Engineer: The target is bacterial L-ectoine synthase: MSVDRIAWSRVEDVPTIELKPGIEYSHRLITQEGQGSSFSFHITSIAAGFEHEARGDGEHESVLYCLHGGSTQTLPDGTVHEFRPGDAVYLPREHEYHHAVGPAGLVMAVSCTPSR

The starting nanobody, numbered sequentially along its chain, is: QVQLVESGGALVQPGGSLRLSCAASGFTISTYAMVWYRQAPGKEREWVAAISSRGSGTTYEDSVKGRFTISRDDARNTVYLQMNSLKPEDTAVYYCAALKEDRTLPGFVVLTPDHWGQGTQVTVSS

Computed backbone of the complex, before any changes:
């Protein structure tokens, strides 16, 4: 499949997808199905206080960009990184960290390749 | 005046069952995502189960999947946590919280706690 033309997507025009009902929602702006793109782009919202172990799947590389709120990312060696509005994070295909969403919640943009 | 009140915590044997209730007063839960958290002695509070506003879906922490069921009854303004096959590691104070789904900005859903309960103690021991 190929993308041969410019495509526009507005966040108001895409549905809210409940990836984890009550916890994590997605607005998928650019996808393989919708635009035929080789990468995807979506807005992810995660509830305040949610914590999980984030782990790469061996297939996708991702970039995260914080739009609102924030979180902490703790590496296996115990190093803690803050993720604040304006920060970007590159996630290689193999990664792991503990992710803890702060009291203001988290809204971030996520792009990954290959597209989801 | 606004309250969430948990009840139903008790001492039970391993393998037993309990049903926790969380009753809201002073506000209606229908527009909130409702979440159960727990805090074991010496540990940080952790989320356990969530149910979206209007009950469209549920989410469970991995260690409780298949054993716990969250449900809501918006007409009674109450959320429940049915806990089956209880284990000693489920011992904790259980809290419910109402998470506001703030949609003020287009395309942004910010999920933050508006209200917390005071907690109910669950103890699982032989």
């Amino acid at each position: 499949m190929s993308v041969d033309r410019i495509a526009w997507s507005r966040v108001e025009d895409v549905p809210t997808i409940e990836l984890k009902p009550g916890i994590e929602y997605s607005h998928r702006l650019i996808t393989q199905e919708g635009q035929g793109s080789s990468f995807s782009f979506h807005i992810t919202s995660i509830a305040a206080g949610f914590e999980h172990e984030a782990r790469g799947d061996g297939e996708h590389e991702s970039v995260l960009y914080c739009l609102h709120g924030g979180s902490t990312q703790t590496l296996p060696d115990g190093t803690v990184h803050e993720f604040r509005p304006g920060d970007a994070v590159y996630l290689p295909r193999e990664h792991e960290y503990h992710h803890a969403v702060g009291p203001a919640g988290l809204v971030m943009a996520v792009s990954c390749t290959p597209s989801r | 005046q606004v309250q969430l009140v948990e009840s139903g915590g008790a001492l039970v044997q391993p393998g037993g069952s309990l049903r926790l209730s969380c009753a809201a007063s002073g506000f209606t839960i229908s527009t909130y995502a409702m979440v159960w958290y727990r805090q074991a002695p010496g540990k940080e509070r952790e989320w356990v189960a969530a149910i979206s506003s209007r009950g469209s879906g549920t989410t469970y922490e991995d260690s409780v999947k298949g054993r716990f069921t969250i449900s809501r009854d918006d007409a009674r303004n109450t959320v429940y946590l049915q806990m089956n096959s209880l284990k000693p590691e489920d011992t904790a104070v259980y809290y419910c919280a109402a998470l506001k789904e703030d949609r003020t900005l287009p395309g942004f859903v910010v999920l933050t706690p508006d209200h917390w309960g005071q907690g109910t103690q669950v103890t699982v021991s032989s």

Analyst: Every structure and binding outcome discussed here is a computational prediction, not a measurement.

Engineer: What does G107Y, in the binder's CDR3, do?

Analyst: Predicted binding is weaker. Gly107 makes a backbone hydrogen bond to target His27, whereas the tyrosine mutant cannot be placed reliably on the target. The loop may need glycine's small size or backbone freedom here. The starting design remains the baseline.

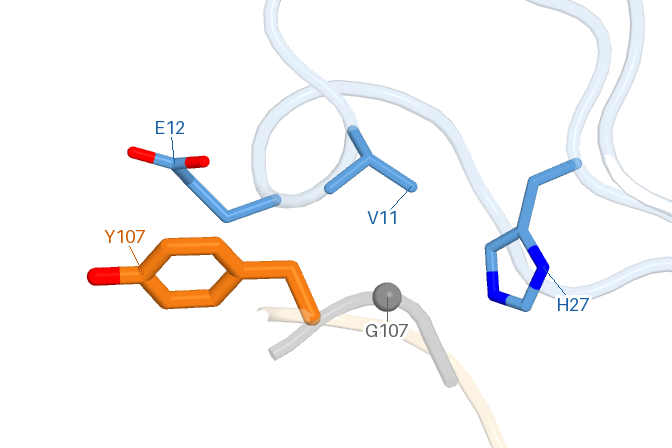
G107Y with target Val11, Glu12 and His27, showing the old side chain in gray, the new one in orange and target residues in blue. The close-ups each come from a single predicted structure, whose polar contacts are dashed; the text goes by what most predictions agree on, which may be fewer bonds.

Engineer: How about G55S, in CDR2?

Analyst: It gives stronger predicted binding. Gly55 has no consistent contact, but Ser55 hydrogen-bonds to target Glu18, and binder Ser52 gains a bond to the same residue. Small hydroxyl donors suit a carboxylate, which probably explains the gain. G55S joins the baseline.

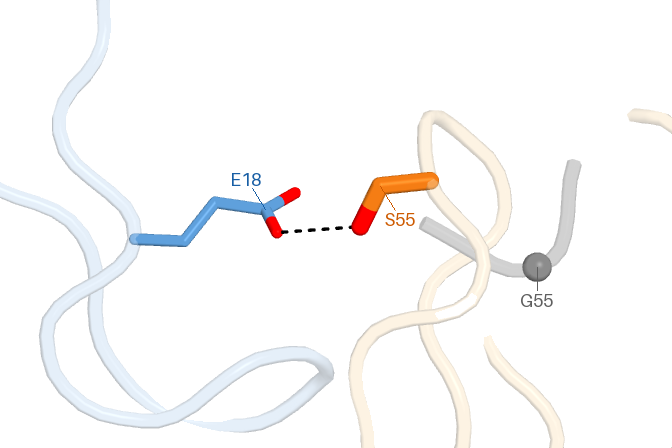
G55S with target Glu18, the old binder overlaid on the new pose.

Engineer: What if S53P in CDR2 is combined with L99A in CDR3?

Analyst: Predicted binding is much weaker. In the baseline, Ser53 has no stable contact and Leu99 only grazes target Gly22 and Ala47, yet the mutant has no dependable pose. Such sparse contacts don't explain the loss. Either mutation might disturb its loop's shape, and neither is kept.

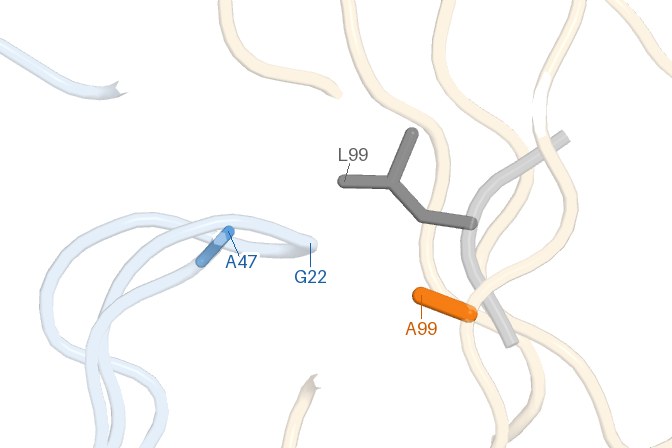
L99A with target Gly22 and Ala47.

Engineer: And G57R in CDR2 with F108L in CDR3?

Analyst: This pair makes predicted binding much weaker too. Gly57 lies lightly against target Pro21, and Phe108 rests on target Leu67 and Val107. The mutant's placement is uncertain. Arginine may crowd the interface, or leucine may fit the hydrophobic patch poorly, but the effects can't be separated. The baseline stands.

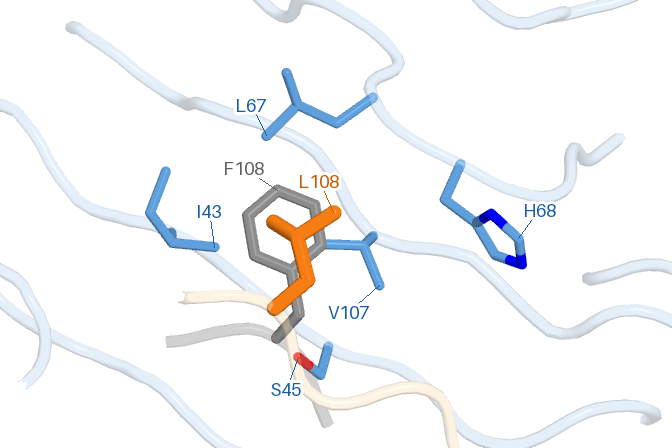
F108L with target Ile43, Ser45, Leu67, His68 and Val107.

Engineer: What about F108V alone?

Analyst: Binding is predicted to be weaker. The residue trades target Leu67 and Val107 for Val11, His27 and Ile43. Nearby, binder Val109 gains a backbone hydrogen bond to target His27, while binder Ala33 loses its packing against target Gly22. In this setting, the new contacts apparently don't make up for the old ones, so Phe108 stays.

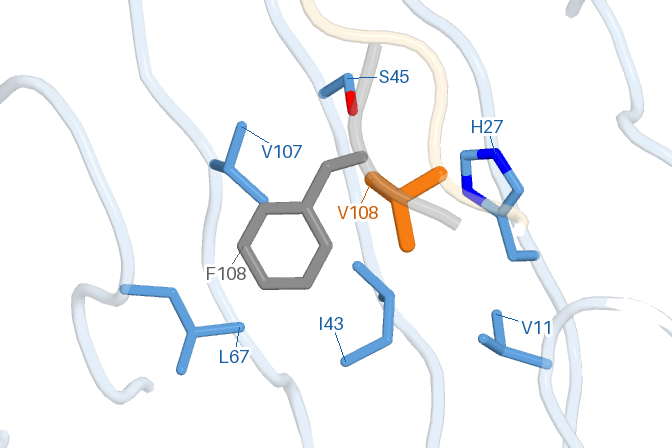
F108V with target Val11, His27, Ile43, Ser45, Leu67 and Val107.

Engineer: How does T59K in CDR2 fare alongside F108Y?

Analyst: The prediction is much weaker binding, and no reliable complex emerges. Thr59 sits against target Lys20 and Ile23 and hydrogen-bonds to the Pro21 backbone. A lysine could lose that bond and repel Lys20, while Tyr108 would bring a hydroxyl to a hydrophobic patch. Either could be responsible, and both are dropped.

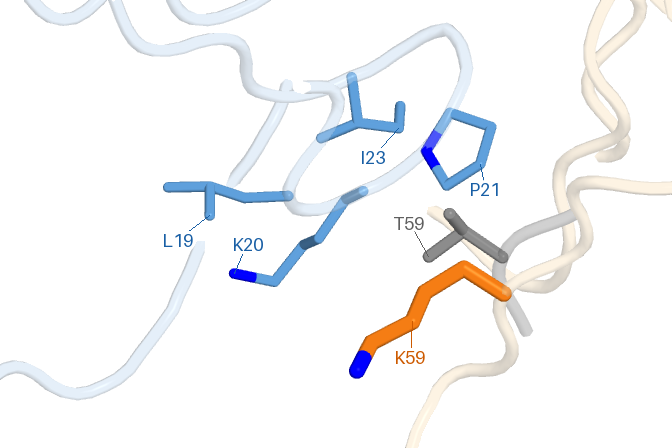
T59K with target Leu19, Lys20, Pro21 and Ile23.

Engineer: Suppose D102R and F108V are made together in CDR3?

Analyst: Predicted binding is much stronger, and both enter the baseline. Val108 leaves target Leu67 for Val11, His27 and Ile43, this time keeping Val107. Binder Thr104 gains packing against target His68 and Val107, and binder Val110 against target Ser45, though some contacts with target Tyr25 go.

Since F108V alone is unfavorable, D102R makes the difference, at least alongside valine. Neither Asp102 nor Arg102 holds a steady contact in this comparison, so the effect may come through charge or loop shape.

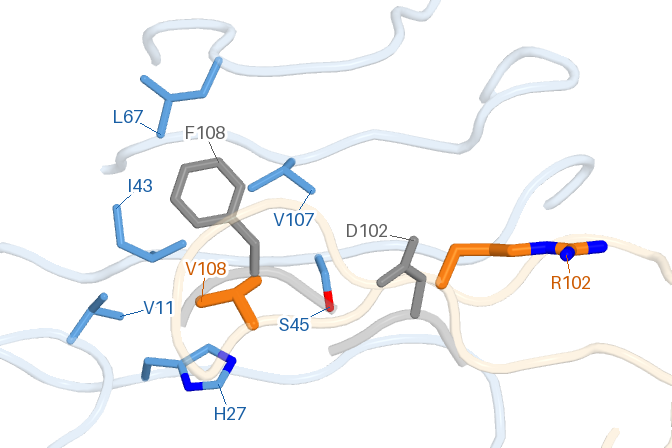
F108V and D102R with target Val11, His27, Ile43, Ser45, Leu67 and Val107.

Engineer: What comes of S52R in CDR2 plus T104Y in CDR3?

Analyst: Much weaker predicted binding, so the baseline is unchanged. Arg52 turns serine's hydrogen bond with target Glu18 into a salt bridge and still touches Pro21. Tyr104 retains target His68 and Val107, adding packing and a backbone hydrogen bond at Leu67.

However, binder Ser55 loses its bond to Glu18, and binder Ala50 and Val110 lose target Gly22 and Ser45, respectively. One or both larger side chains may gain contacts at their neighbors' expense.

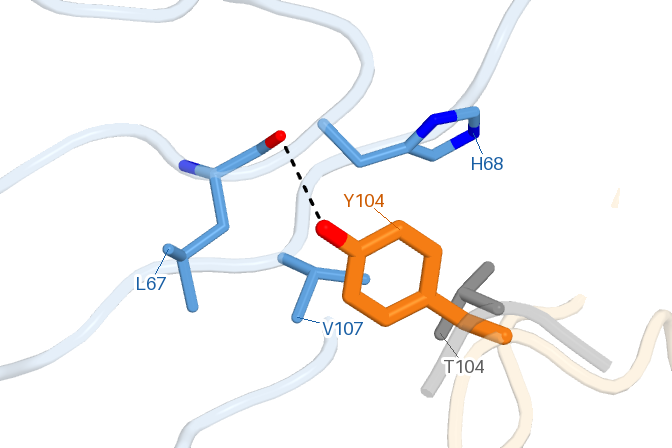
T104Y with target Leu67, His68 and Val107.

Engineer: What does L99Y do in CDR3?

Analyst: Predicted binding is about the same. Leu99 only brushes target Ala47, whereas Tyr99 lies against Ala47 and Ala48 and hydrogen-bonds to the Ala48 backbone. The added contacts bring no clear benefit, and the baseline keeps leucine.

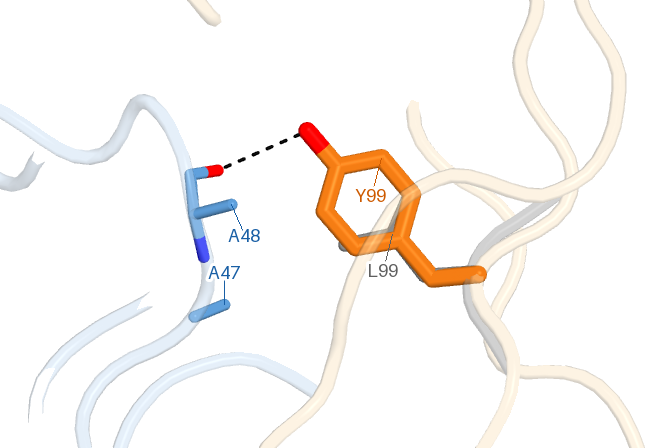
L99Y with target Ala47 and Ala48.

Engineer: And L99Y together with T112V, also in CDR3?

Analyst: Now predicted binding is stronger, and both are carried forward. Tyr99 makes the contacts just described, while Val112 touches target Ala48 and Ala104 more lightly than threonine does. Binder Arg54 and Glu101 pick up target Tyr25, and framework Trp47 exchanges a bond to the target's Glu51 backbone for packing against its Ile23.

T112V thus helps when Tyr99 is present. Its own contacts don't explain why, but replacing a hydroxyl with a methyl may let the loop settle differently.

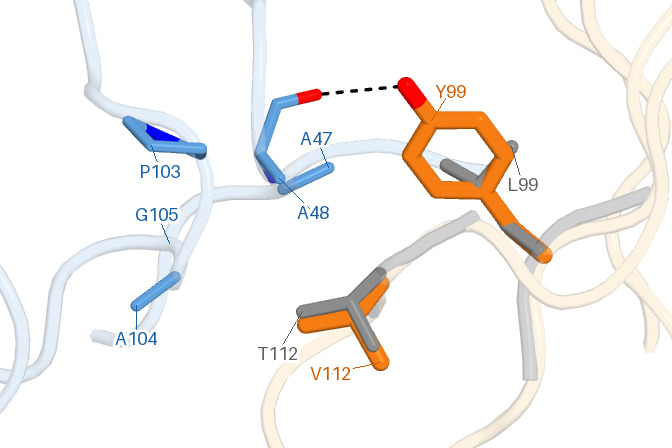
T112V and L99Y with target Ala47, Ala48, Pro103, Ala104 and Gly105.

Engineer: How about S52K in CDR2 with G107R in CDR3?

Analyst: Predicted binding becomes much weaker. Ser52 hydrogen-bonds to target Glu18 and rests on Pro21, while Gly107 skims target Glu12, Thr16 and His27. Despite those nearby glutamates, the more positive mutant finds no convincing pose. Either long side chain may lack room, and neither is retained.

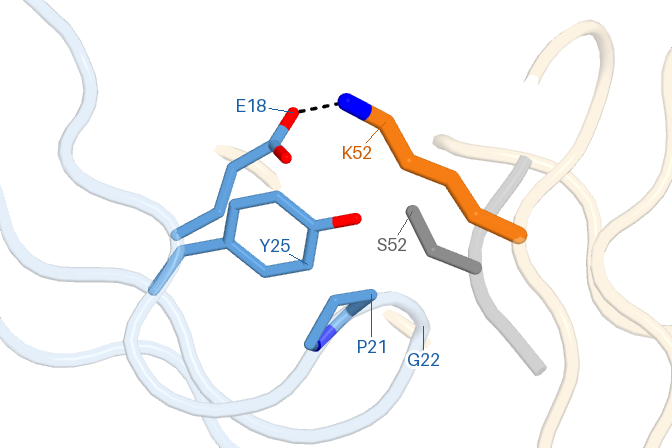
S52K with target Glu18, Pro21, Gly22 and Tyr25.

Engineer: What happens with V110L, in CDR3?

Analyst: Binding is expected to be much weaker. Val110 fits against target Ser45, Gly105 and Val107, but leucine contacts His68 instead. Among other shifts, binder Thr104 loses target Val107, and binder Glu101 loses its bond to target Tyr25. The site seems sized for the shorter, beta-branched valine, which stays.

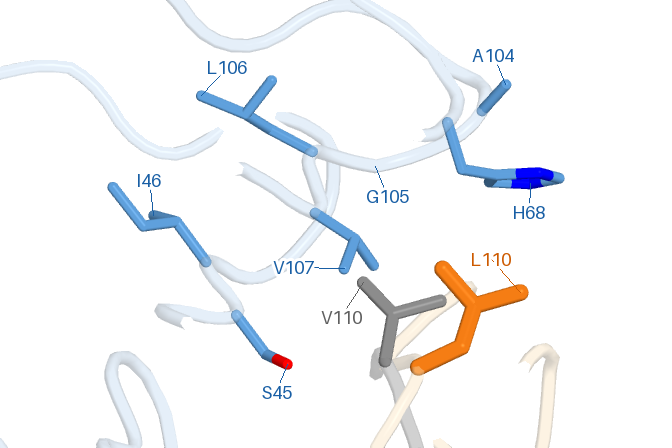
V110L with target residues including Ser45, His68, Gly105 and Val107.

Engineer: And G107R by itself?

Analyst: It makes predicted binding much weaker. Glycine's light contacts give way to packing against target Glu12, without a salt bridge, and binder Val108 gains target Val107. Those contacts don't account for the loss. As with tyrosine, a side chain here may strain the loop, so glycine remains.

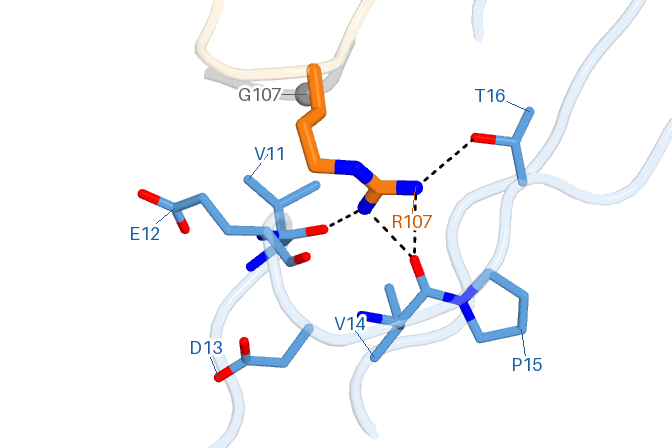
G107R with target Val11, Glu12, Asp13, Val14, Pro15 and Thr16.

Engineer: What about S53M in CDR2 paired with G107L?

Analyst: Again, predicted binding is much weaker. Ser53 only grazes target Tyr25, Gly107 is just as lightly engaged, and the mutant has no trustworthy pose. This fits a need for glycine at 107, although methionine may contribute. The baseline holds.

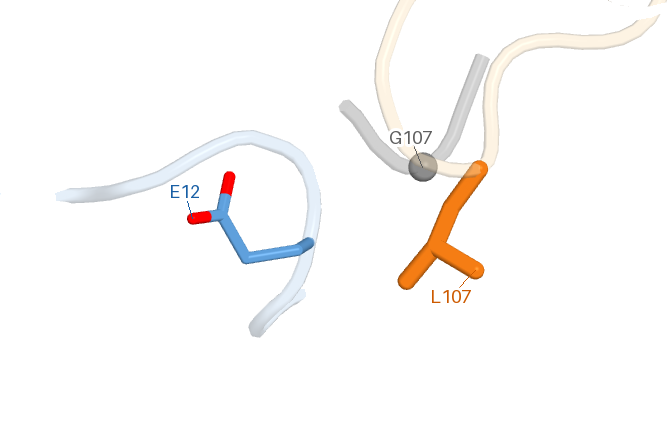
G107L with target Glu12.

Engineer: How does I51V, in CDR2, compare?

Analyst: It leaves predicted binding essentially unchanged. Both isoleucine and valine make only glancing contact with target Gly22, so trimming a carbon probably matters little to the interface. Ile51 is kept.

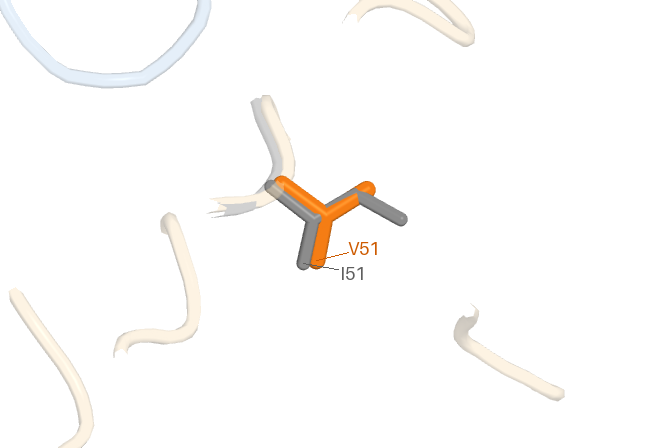
I51V, with no target residue near enough to be drawn.

Engineer: What do T59W in CDR2 and R102N in CDR3 do together?

Analyst: They give weaker predicted binding. Trp59 keeps target Lys20 and Ile23 and reaches Phe50, but gives up threonine's bond to the Pro21 backbone. In the current baseline, Arg102 hydrogen-bonds to target His68 and the Ala104 backbone, while the shorter Asn102 has no lasting contact. Extra packing apparently fails to replace the lost bonds, though neither mutation can be blamed alone. Both are set aside.

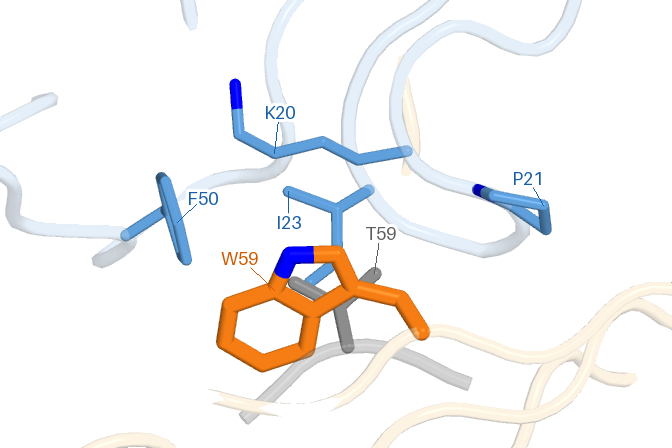
T59W with target Lys20, Pro21, Ile23 and Phe50.

Engineer: And S55G in CDR2 with G107D in CDR3?

Analyst: Predicted binding is much weaker, and the nanobody sits differently on the target. Gly55 lacks serine's bond to target Glu18, and Asp107 keeps none of glycine's light contacts. The missing hydroxyl, a stiffer loop or repulsion from target Glu12 could each play a part. Neither mutation is adopted.

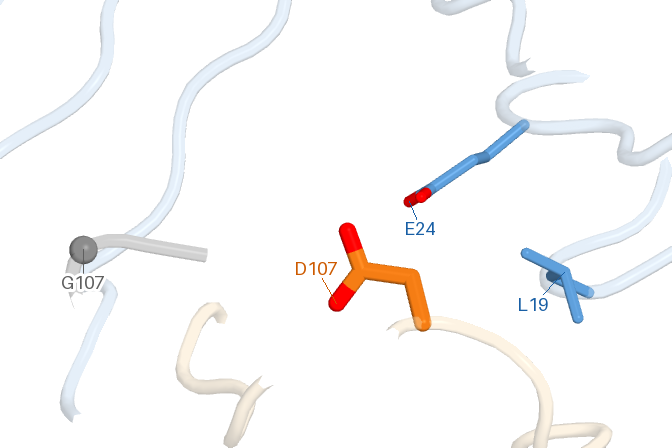
G107D with target Leu19 and Glu24, the old binder overlaid on the new pose.

Engineer: Which design ranks best overall?

Analyst: The one carrying G55S, L99Y, D102R, F108V and T112V. Its predicted binding is much stronger than the starting design's, and its interface is modelled with confidence. Its sequence is: QVQLVESGGALVQPGGSLRLSCAASGFTISTYAMVWYRQAPGKEREWVAAISSRSSGTTYEDSVKGRFTISRDDARNTVYLQMNSLKPEDTAVYYCAAYKERRTLPGVVVLVPDHWGQGTQVTVSS

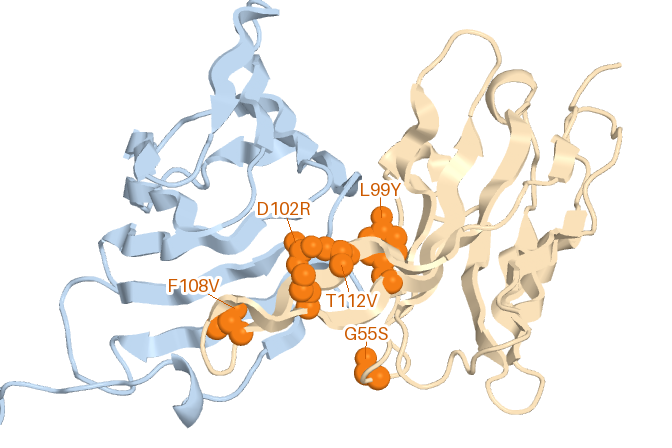
The whole final complex, with the target in pale blue, the binder in pale orange and side chains that differ from the start as orange spheres.

Engineer: So what does this target want from a binder?

Analyst: The predictions favor a CDR3 that lays compact hydrophobic side chains along the target's strands. Binder Val108 meets target Val11, His27 and Ile43, and is favored in company with Arg102. Binder Val110 fits target Ser45, Gly105 and Val107. Binder Val109 and Leu111 both cover target Tyr25 and make backbone hydrogen bonds to Ser45 and Ala48, respectively.

Around that core, the models favor well-placed hydrogen bonds: binder Ser52 and Ser55 to target Glu18, binder Thr59 to the target's Pro21 backbone, and binder Arg102 to target His68 and Ala104. Binder Tyr99 bonds to the target's Ala48 backbone, with a gain seen only when paired with Val112. From the framework, Trp47 adds aromatic packing against target Ile23 and Phe50.

The predictions argue most directly against replacing binder Gly107 or lengthening Val110. Larger residues at binder positions 52 and 59 also look unfavorable, though that evidence comes only from double mutants. Added bulk should be judged by what it displaces as well as by what it touches.